The target is a phage protein from Thauera.

Target sequence: MNRRRLRARPTIADMAKAFGCVDAMLDKLSQGWIHEIQGQPVFKNPADETWYDIPAALAGWIDLWQRIATKRSLDIDLKPLAKLAAKLNHGVPLQPAEVAACIEIVTACKRAYRRMDVYEIGSLVRTQLIANEVELHGLTGVEA

Starting minibinder: MKKEEDIPYKDSIKFYEKMLKNTKKQLEKLEENPEDAIALYGQLKGVKSLIKIVKRKLKEEKK

In silico complex, binder last:
Amino acid sequence: MNRRRLRARPTIADMAKAFGCVDAMLDKLSQGWIHEIQGQPVFKNPADETWYDIPAALAGWIDLWQRIATKRSLDIDLKPLAKLAAKLNHGVPLQPAEVAACIEIVTACKRAYRRMDVYEIGSLVRTQLIANEVELHGLTGVEA
Amino acid sequence: MKKEEDIPYKDSIKFYEKMLKNTKKQLEKLEENPEDAIALYGQLKGVKSLIKIVKRKLKEEKK
Repeated sequence: MNRRRLRARPTIADMAKAFGCVDAMLDKLSQGWIHEIQGQPVFKNPADETWYDIPAALAGWIDLWQRIATKRSLDIDLKPLAKLAAKLNHGVPLQPAEVAACIEIVTACKRAYRRMDVYEIGSLVRTQLIANEVELHGLTGVEA
Repeated sequence: MKKEEDIPYKDSIKFYEKMLKNTKKQLEKLEENPEDAIALYGQLKGVKSLIKIVKRKLKEEKK
């Protein structure tokens, strides 16, 4: 074990950072609220006052969590979230049960994240960004 | 001025582009702040897509 790098489980604040946006988004969807710009569903995150494209934000969240679940061999099925994002992107109505199932998936992700090392997750995010050729080249020199 | 959802028009584009730039900058520092990784990745994707939507809407309103 490297003495300079402590194992770091997420704090309560870290949990809020990691899940607060998706929680607020699913909560609005469970209430039947959908704001749209030109038919594209958008969400104003109350924590940062920023508008997000809902399907794209979910797709990013799902992509990362699929990698986490694969790496950690987690028994978490993200397909219902992907289906929810696809329905939103095409204007297909959502069923309340579909949103509730997605909330349960996020709950399972929260239980898994509480037992994880935040440095490991940071490394996974860097690997994902390199694979996606993000606009910034500032991640060069990190493990491929 | 017409407002529906009141929102990301051209002045807002500069705000969201600045937010995207800051998000990318924070992602460069994930070794220092690994706890932010999940939020920043979703934010990157969601804001980037929003900018495209707003630019398309502004182009149509030019008519």

All structures and binding effects here are estimates from modeling, untested by experiment.

## Step 1: Ile38 and Leu50

What E5A+I38L+L50A produces is weaker predicted binding, with no reliable pose. In the starting binder, Glu5 has no steady contact, Leu50 rests on target Trp51, and Ile38 fills a hydrophobic pocket of target Ala18, Leu64, Trp65, Tyr113 and Ile121. Leucine branches differently and alanine is much shorter, so either could spoil the packing.

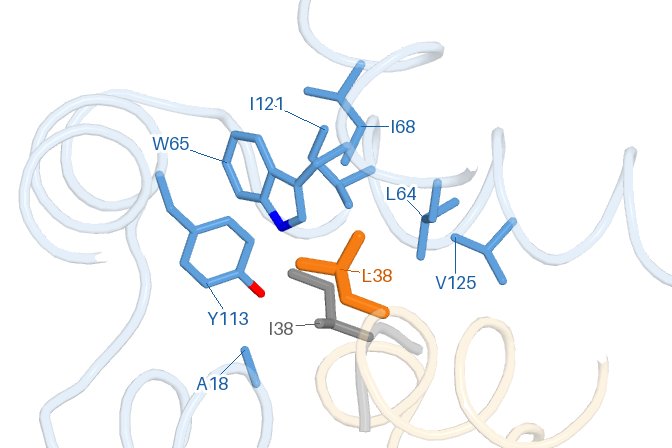
I38L near target Leu64, Trp65 and Tyr113, with the old side chain gray, the new one orange and target residues blue. The close-ups each come from a single predicted structure, whose polar contacts are dashed; the description keeps to bonds found in a majority of the models.

## Step 2: Lysine at 38

The binder with P34L+I38K+L50F should bind less avidly than the incumbent, still the starting design. No dependable pose emerges. Burying lysine's charge in the hydrophobic pocket is a plausible cause, but Pro34's packing on target Val118 and Tyr119 is also at stake, as is Leu50's.

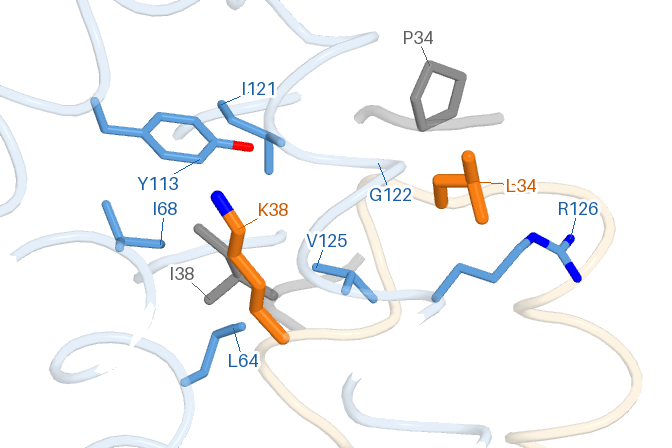
I38K and P34L near target Leu64, Tyr113, Ile121 and Val125.

## Step 3: Smaller side chains

For I7G+P8A+L27V, predicted binding deteriorates, and the model cannot place the binder with confidence. Ile7 normally touches target Trp51 and Leu27 meets target Leu129, while Pro8 has no steady partner. Trimming the first two probably sacrifices hydrophobic contact.

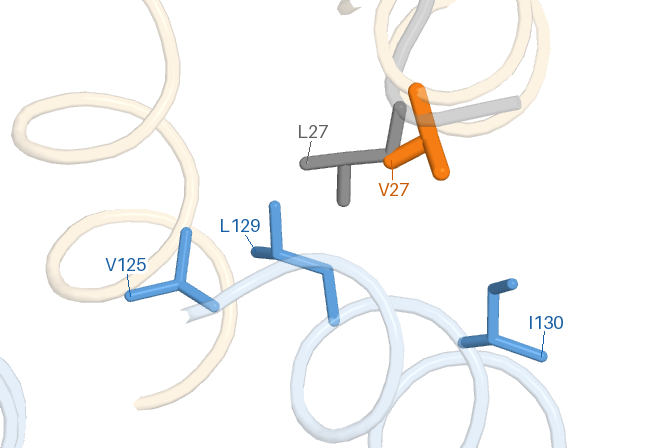
L27V beside target Val125, Leu129 and Ile130.

## Step 4: Early in helix 2

With P34W+A37I+Y41F, computed binding comes out weaker than the incumbent's, without a trustworthy pose. Binder Tyr41 lies along target Gly60, Leu64, Val125, Gln128 and Leu129 and hydrogen-bonds to Asp63 and Asn132. Phenylalanine lacks the hydroxyl for such bonds, and extra bulk may crowd positions 34 and 37, where Ala37 already reaches target Val125.

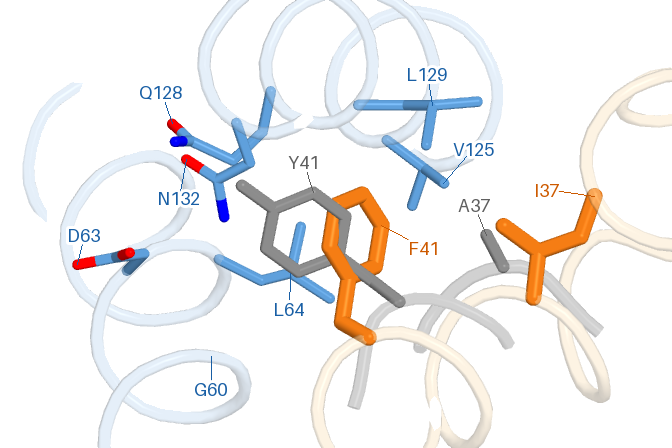
Y41F and A37I near target Asp63, Val125 and Asn132.

## Step 5: Two aromatic rings

From what the model says, L27F+L44V+I53Y likely diminishes binding, and the pose is uncertain. Binder Leu44 only grazes target Leu129, so the rings are the likelier suspects. One replaces Leu27, and the other replaces Ile53, which sits against target Ile37, Gln40 and Asp53.

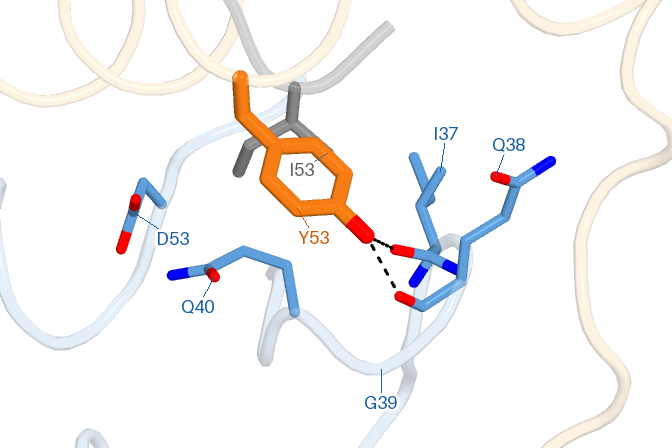
I53Y near target Ile37, Gln40 and Asp53.

## Step 6: A shorter acid

Our calculations indicate that E31D is roughly neutral toward complex formation. Binder Glu31 skims target Tyr119 and Arg126, whereas aspartate forms a salt bridge with Arg126. Water may offset much of that charge pair's value. The starting design stays.

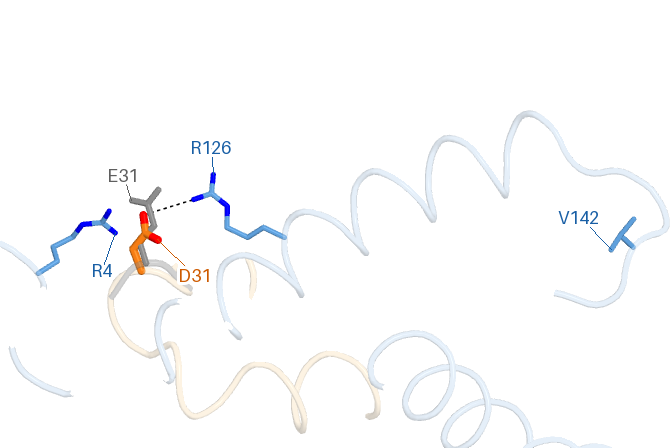
E31D beside target Arg126.

## Step 7: Histidine at 41

What K24R+Y41H+E60N produces is tighter predicted binding, making it the new incumbent. The smaller His41 keeps target Gly60, Gln128 and the hydrogen bond to Asp63. Arg24 and Asn60 have no steady contacts, and Glu60's bond to target Gln38 is gone.

The mutated residues' contacts hardly explain the gain. It may come from elsewhere: binder Lys48 now reaches target Asn132 and Leu136, and Lys52 reaches Leu139.

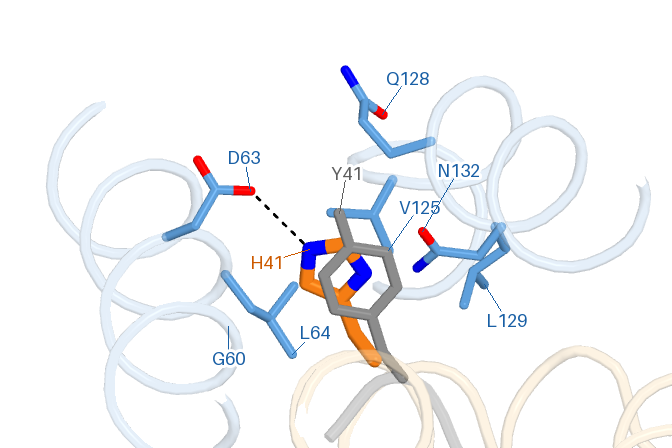
Y41H among target Gly60, Asp63, Gln128 and Asn132.

## Step 8: Charge at 48

The binder with K18R+P34L+K48E should bind far less avidly than the incumbent, and no convincing pose is found. Lys48 has been hydrogen-bonding to target Asn132 and pairing with Glu135, so reversing its charge could turn attraction into repulsion. Lys18 and Pro34 make little or no contact here, though losing proline could affect the helix itself.

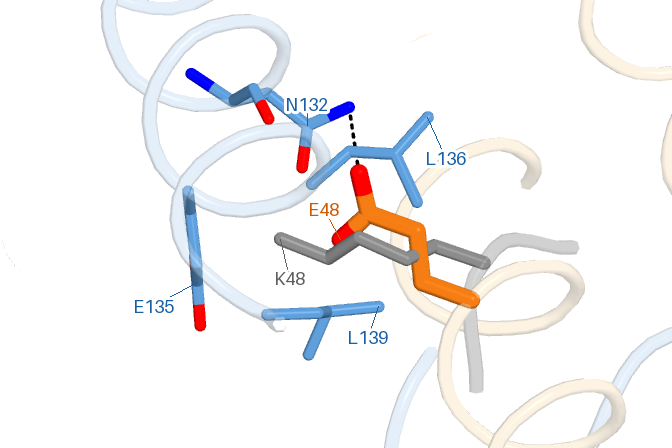
K48E near target Asn132, Glu135, Leu136 and Leu139.

## Step 9: The tail and Ser49

For K2M+E4I+S49R, modeled binding deteriorates despite new contacts. Binder Met2 spreads over target Leu29, Trp33, Ile34 and Leu94, Ile4 meets Ile34 and Glu36, and the tail gains backbone hydrogen bonds. Arg49, however, loses serine's hydrogen bond to target Asp53, which may matter more than contacts from a flexible tail.

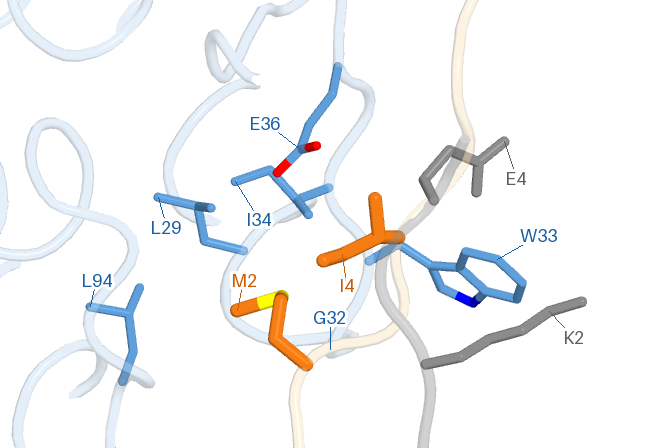
K2M and E4I near target Leu29, Trp33, Ile34 and Glu36, with the old binder laid onto the new pose.

## Step 10: An amide at 35

With E35Q, predicted binding comes out stronger than the incumbent's, and the mutation is kept. Binder Glu35 only brushes target Val118, while Gln35 settles against Tyr119. Glu35 lay near target Asp14 in the starting model, so removing its charge may relieve repulsion. Binder Met1, Asp6 and Thr23 also gain contacts.

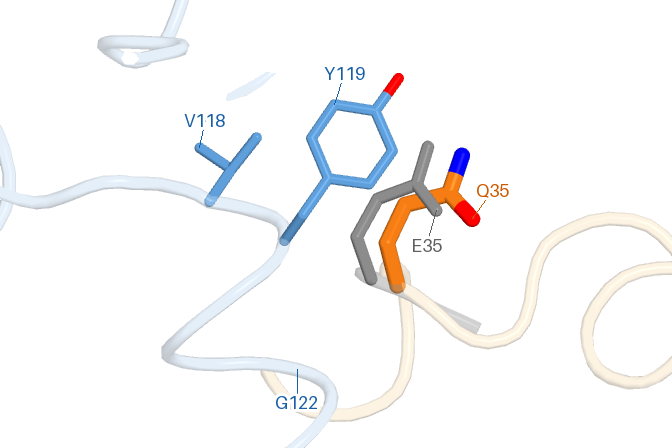
E35Q near target Val118, Tyr119 and Gly122.

## Step 11: Neighbors on helix 2

From what the model says, D6N+H41Y+G42I likely enhances binding, and all three carry forward. Binder Gly42 offers almost no contact, but Ile42 covers target Ala57, Gly60 and Trp61, plausibly filling a gap. The restored Tyr41 adds target Val125 and hydrogen-bonds to Asn132 instead of Asp63, while Asn6 gives up target Gln38.

The pose also shifts, returning binder Ile7, Tyr16 and Met19 to target Thr50 and Trp51, so no mutation can claim sole credit.

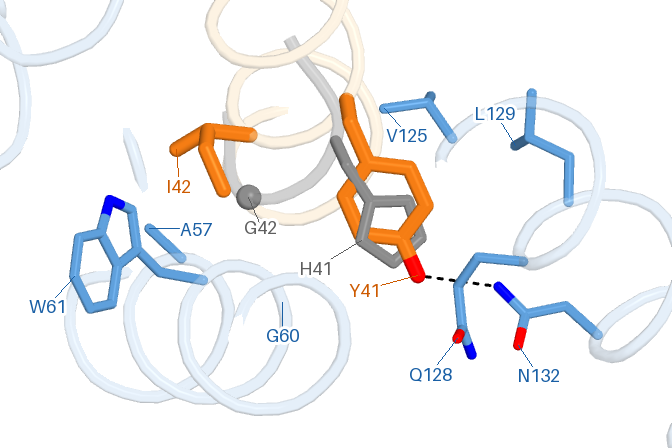
H41Y and G42I near target Ala57, Gly60, Trp61 and Asn132.

## Step 12: Both helices

Our calculations indicate that L30T+I53M+R56H strongly disfavors complex formation. Binder Thr30 trades leucine's packing on target Gly122 and Val125 for a hydrogen bond to Arg126. Met53 loses target Asp53, and His56 loses a faint touch on Gln38. Binder Pro34, Ile38 and Leu50 each shed hydrophobic contact too, suggesting a looser fit overall.

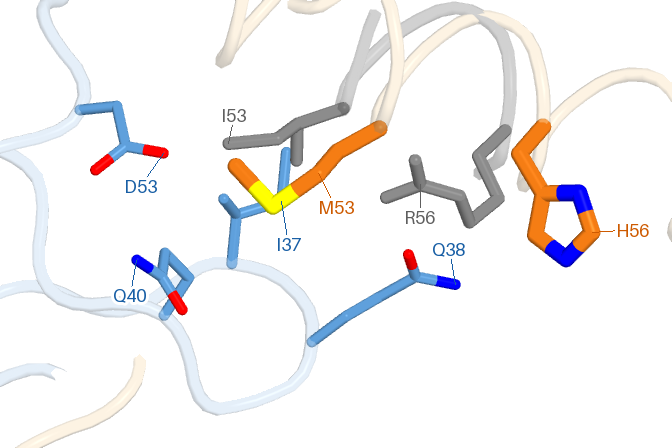
I53M and R56H near target Ile37, Gln38, Gln40 and Asp53.

## Step 13: Along helix 2

What D36N+Q43R+I53V produces is tighter modeled binding, and it becomes the incumbent. Binder Arg43 turns a hydrogen bond with target Asp48 into a salt bridge while staying on Tyr52. Asn36 makes the opposite exchange at target Lys17, and Val53 keeps target Ile37 and Gln40. The new charge pair may help, as may dropping another acid near target Asp14, but neither is tested alone.

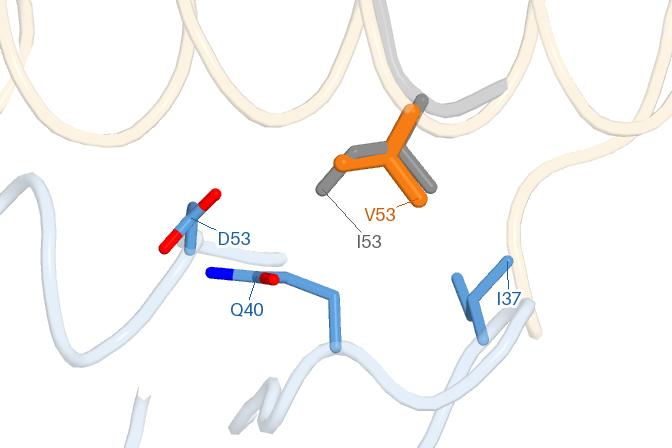
I53V beside target Ile37, Gln40 and Asp53.

## Step 14: The tail and helix 1

The binder with E5A+K25E+Q26T should bind less avidly than the incumbent. Positions 25 and 26 have no steady contacts before or after. Ala5 leaves target His35 and bonds to the backbone of Glu36, while binder Asn36 and Ala39 lose target Lys17. The rearranged tail may come at the expense of helix 2.

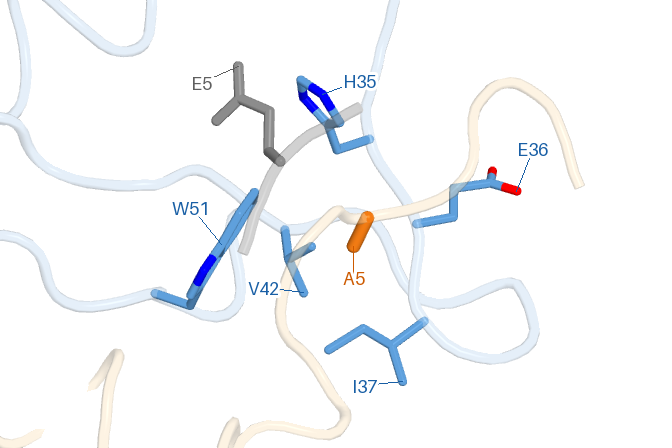
E5A near target His35, Glu36 and Trp51, with the old binder laid onto the new pose.

## Step 15: Serine and glycine

For E5A+P34S+S49G, predicted binding deteriorates. The tail again adds backbone bonds, but binder Ser34 loses target Val118, and Gly49 cannot make serine's hydrogen bond to target Asp53. Binder Ile38 also slips off target Trp61. Glycine favors helices poorly, which could add to the cost.

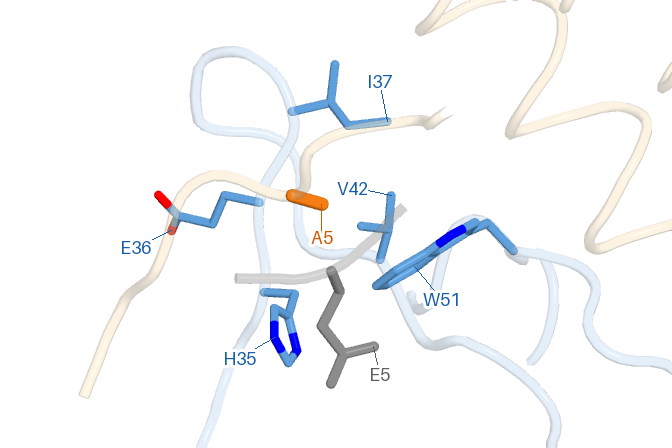
E5A beside target His35, Glu36 and Trp51, with the old binder overlaid on the new pose.

## Step 16: Charged side chains

With L27K+K48R+N60E, computed binding comes out far weaker than the incumbent's. Binder position 48, now free of steady contacts as lysine, gains a salt bridge to target Glu133 as arginine. Glu60 keeps the bond that Asn60 by now makes to target Gln38. But Lys27 abandons target Leu129, and Leu30 leaves Gly122 and Val125. The lost packing probably outweighs the charge pair.

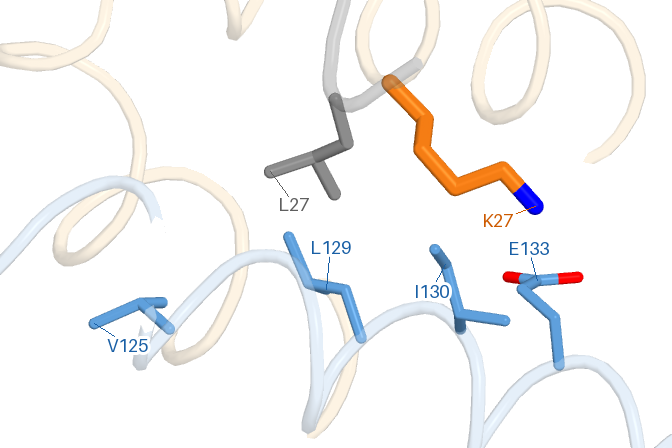
L27K near target Val125, Leu129 and Glu133.

## Step 17: Moving a proline

From what the model says, P34S+A37P+K48R likely diminishes binding sharply. Binder Ser34 loses both target Val118 and Tyr119, and Arg48 finds no partner. Pro37 touches target Gly122 and Val125, but proline lacks a backbone NH and is better tolerated at a helix's start than farther in. Distortion could explain why nearby Leu30, Gln35 and Asn36 lose contacts.

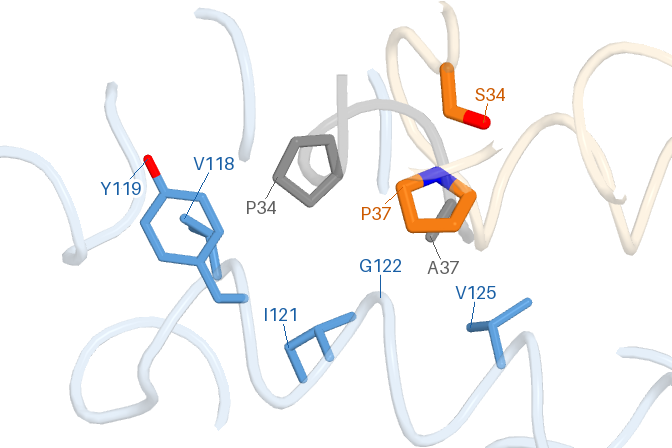
A37P and P34S near target Val118, Tyr119, Gly122 and Val125.

## Step 18: Leucine and polar residues

Our calculations indicate that E5N+P34L+V47T strongly disfavors complex formation, leaving no credible pose. All three sites touch the target in the incumbent: Glu5 at His35 and Trp51, Pro34 at Val118 and Tyr119, and Val47 at Thr50 and Tyr52. Threonine puts a hydroxyl into that last packing contact, and leucine removes proline's rigidity. Either could contribute.

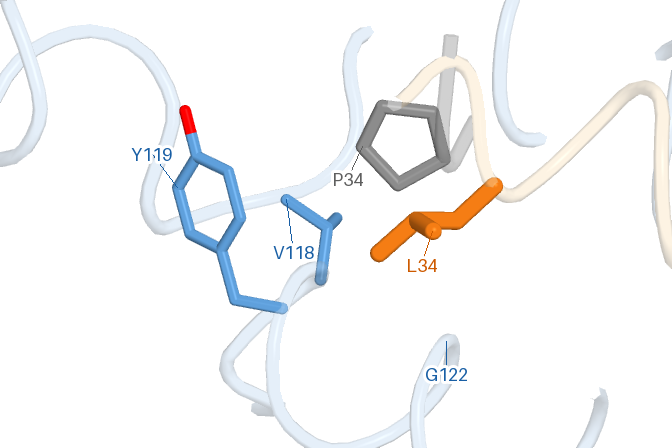
P34L near target Val118, Tyr119 and Gly122.

## What the target wants

The best design comes from step 13 and carries D6N+K24R+E35Q+D36N+G42I+Q43R+I53V+E60N. It is predicted to bind far better than the start, with a confidently modeled interface.

Final sequence: MKKEENIPYKDSIKFYEKMLKNTRKQLEKLEENPQNAIALYIRLKGVKSLIKVVKRKLKNEKK

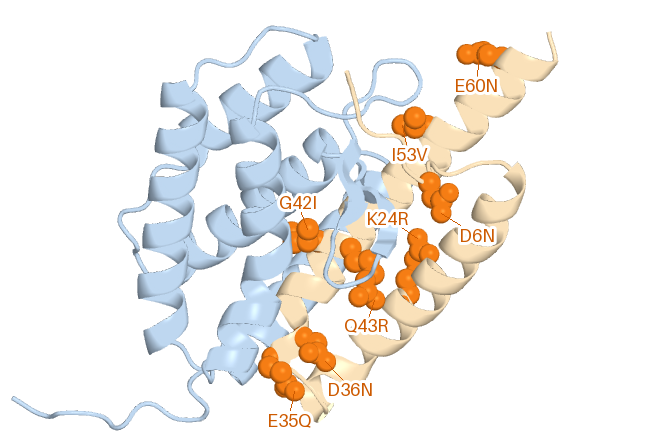
The final complex, with the target pale blue, the binder pale orange and side chains that differ from the start as orange spheres.

The predictions favor a hydrophobic center on binder helix 2: Ile38 in the pocket around target Leu64 and Trp65, Ile42 against target Trp61, and a ring at 41 that can hydrogen-bond, either tyrosine or histidine. Binder Leu27 and Leu30 cover the target's Gly122 to Leu129 stretch, while Val47 and Leu50 cover Thr50 to Tyr52. Compact side chains suit binder positions 37 and 53.

Around that center, the models favor a neutral amide at binder position 35, Arg43 opposite target Asp48, and Ser49 bonded to target Asp53. Only the gain at 35 comes from a lone mutation, so the other preferences are inferred from combinations.

The predictions argue against replacing binder Pro34, since every combination that does so fares worse, and against polar or charged residues at 27, 30 and 38. Extra tail contacts and outlying salt bridges appear to be poor trades when they cost the helices their fit.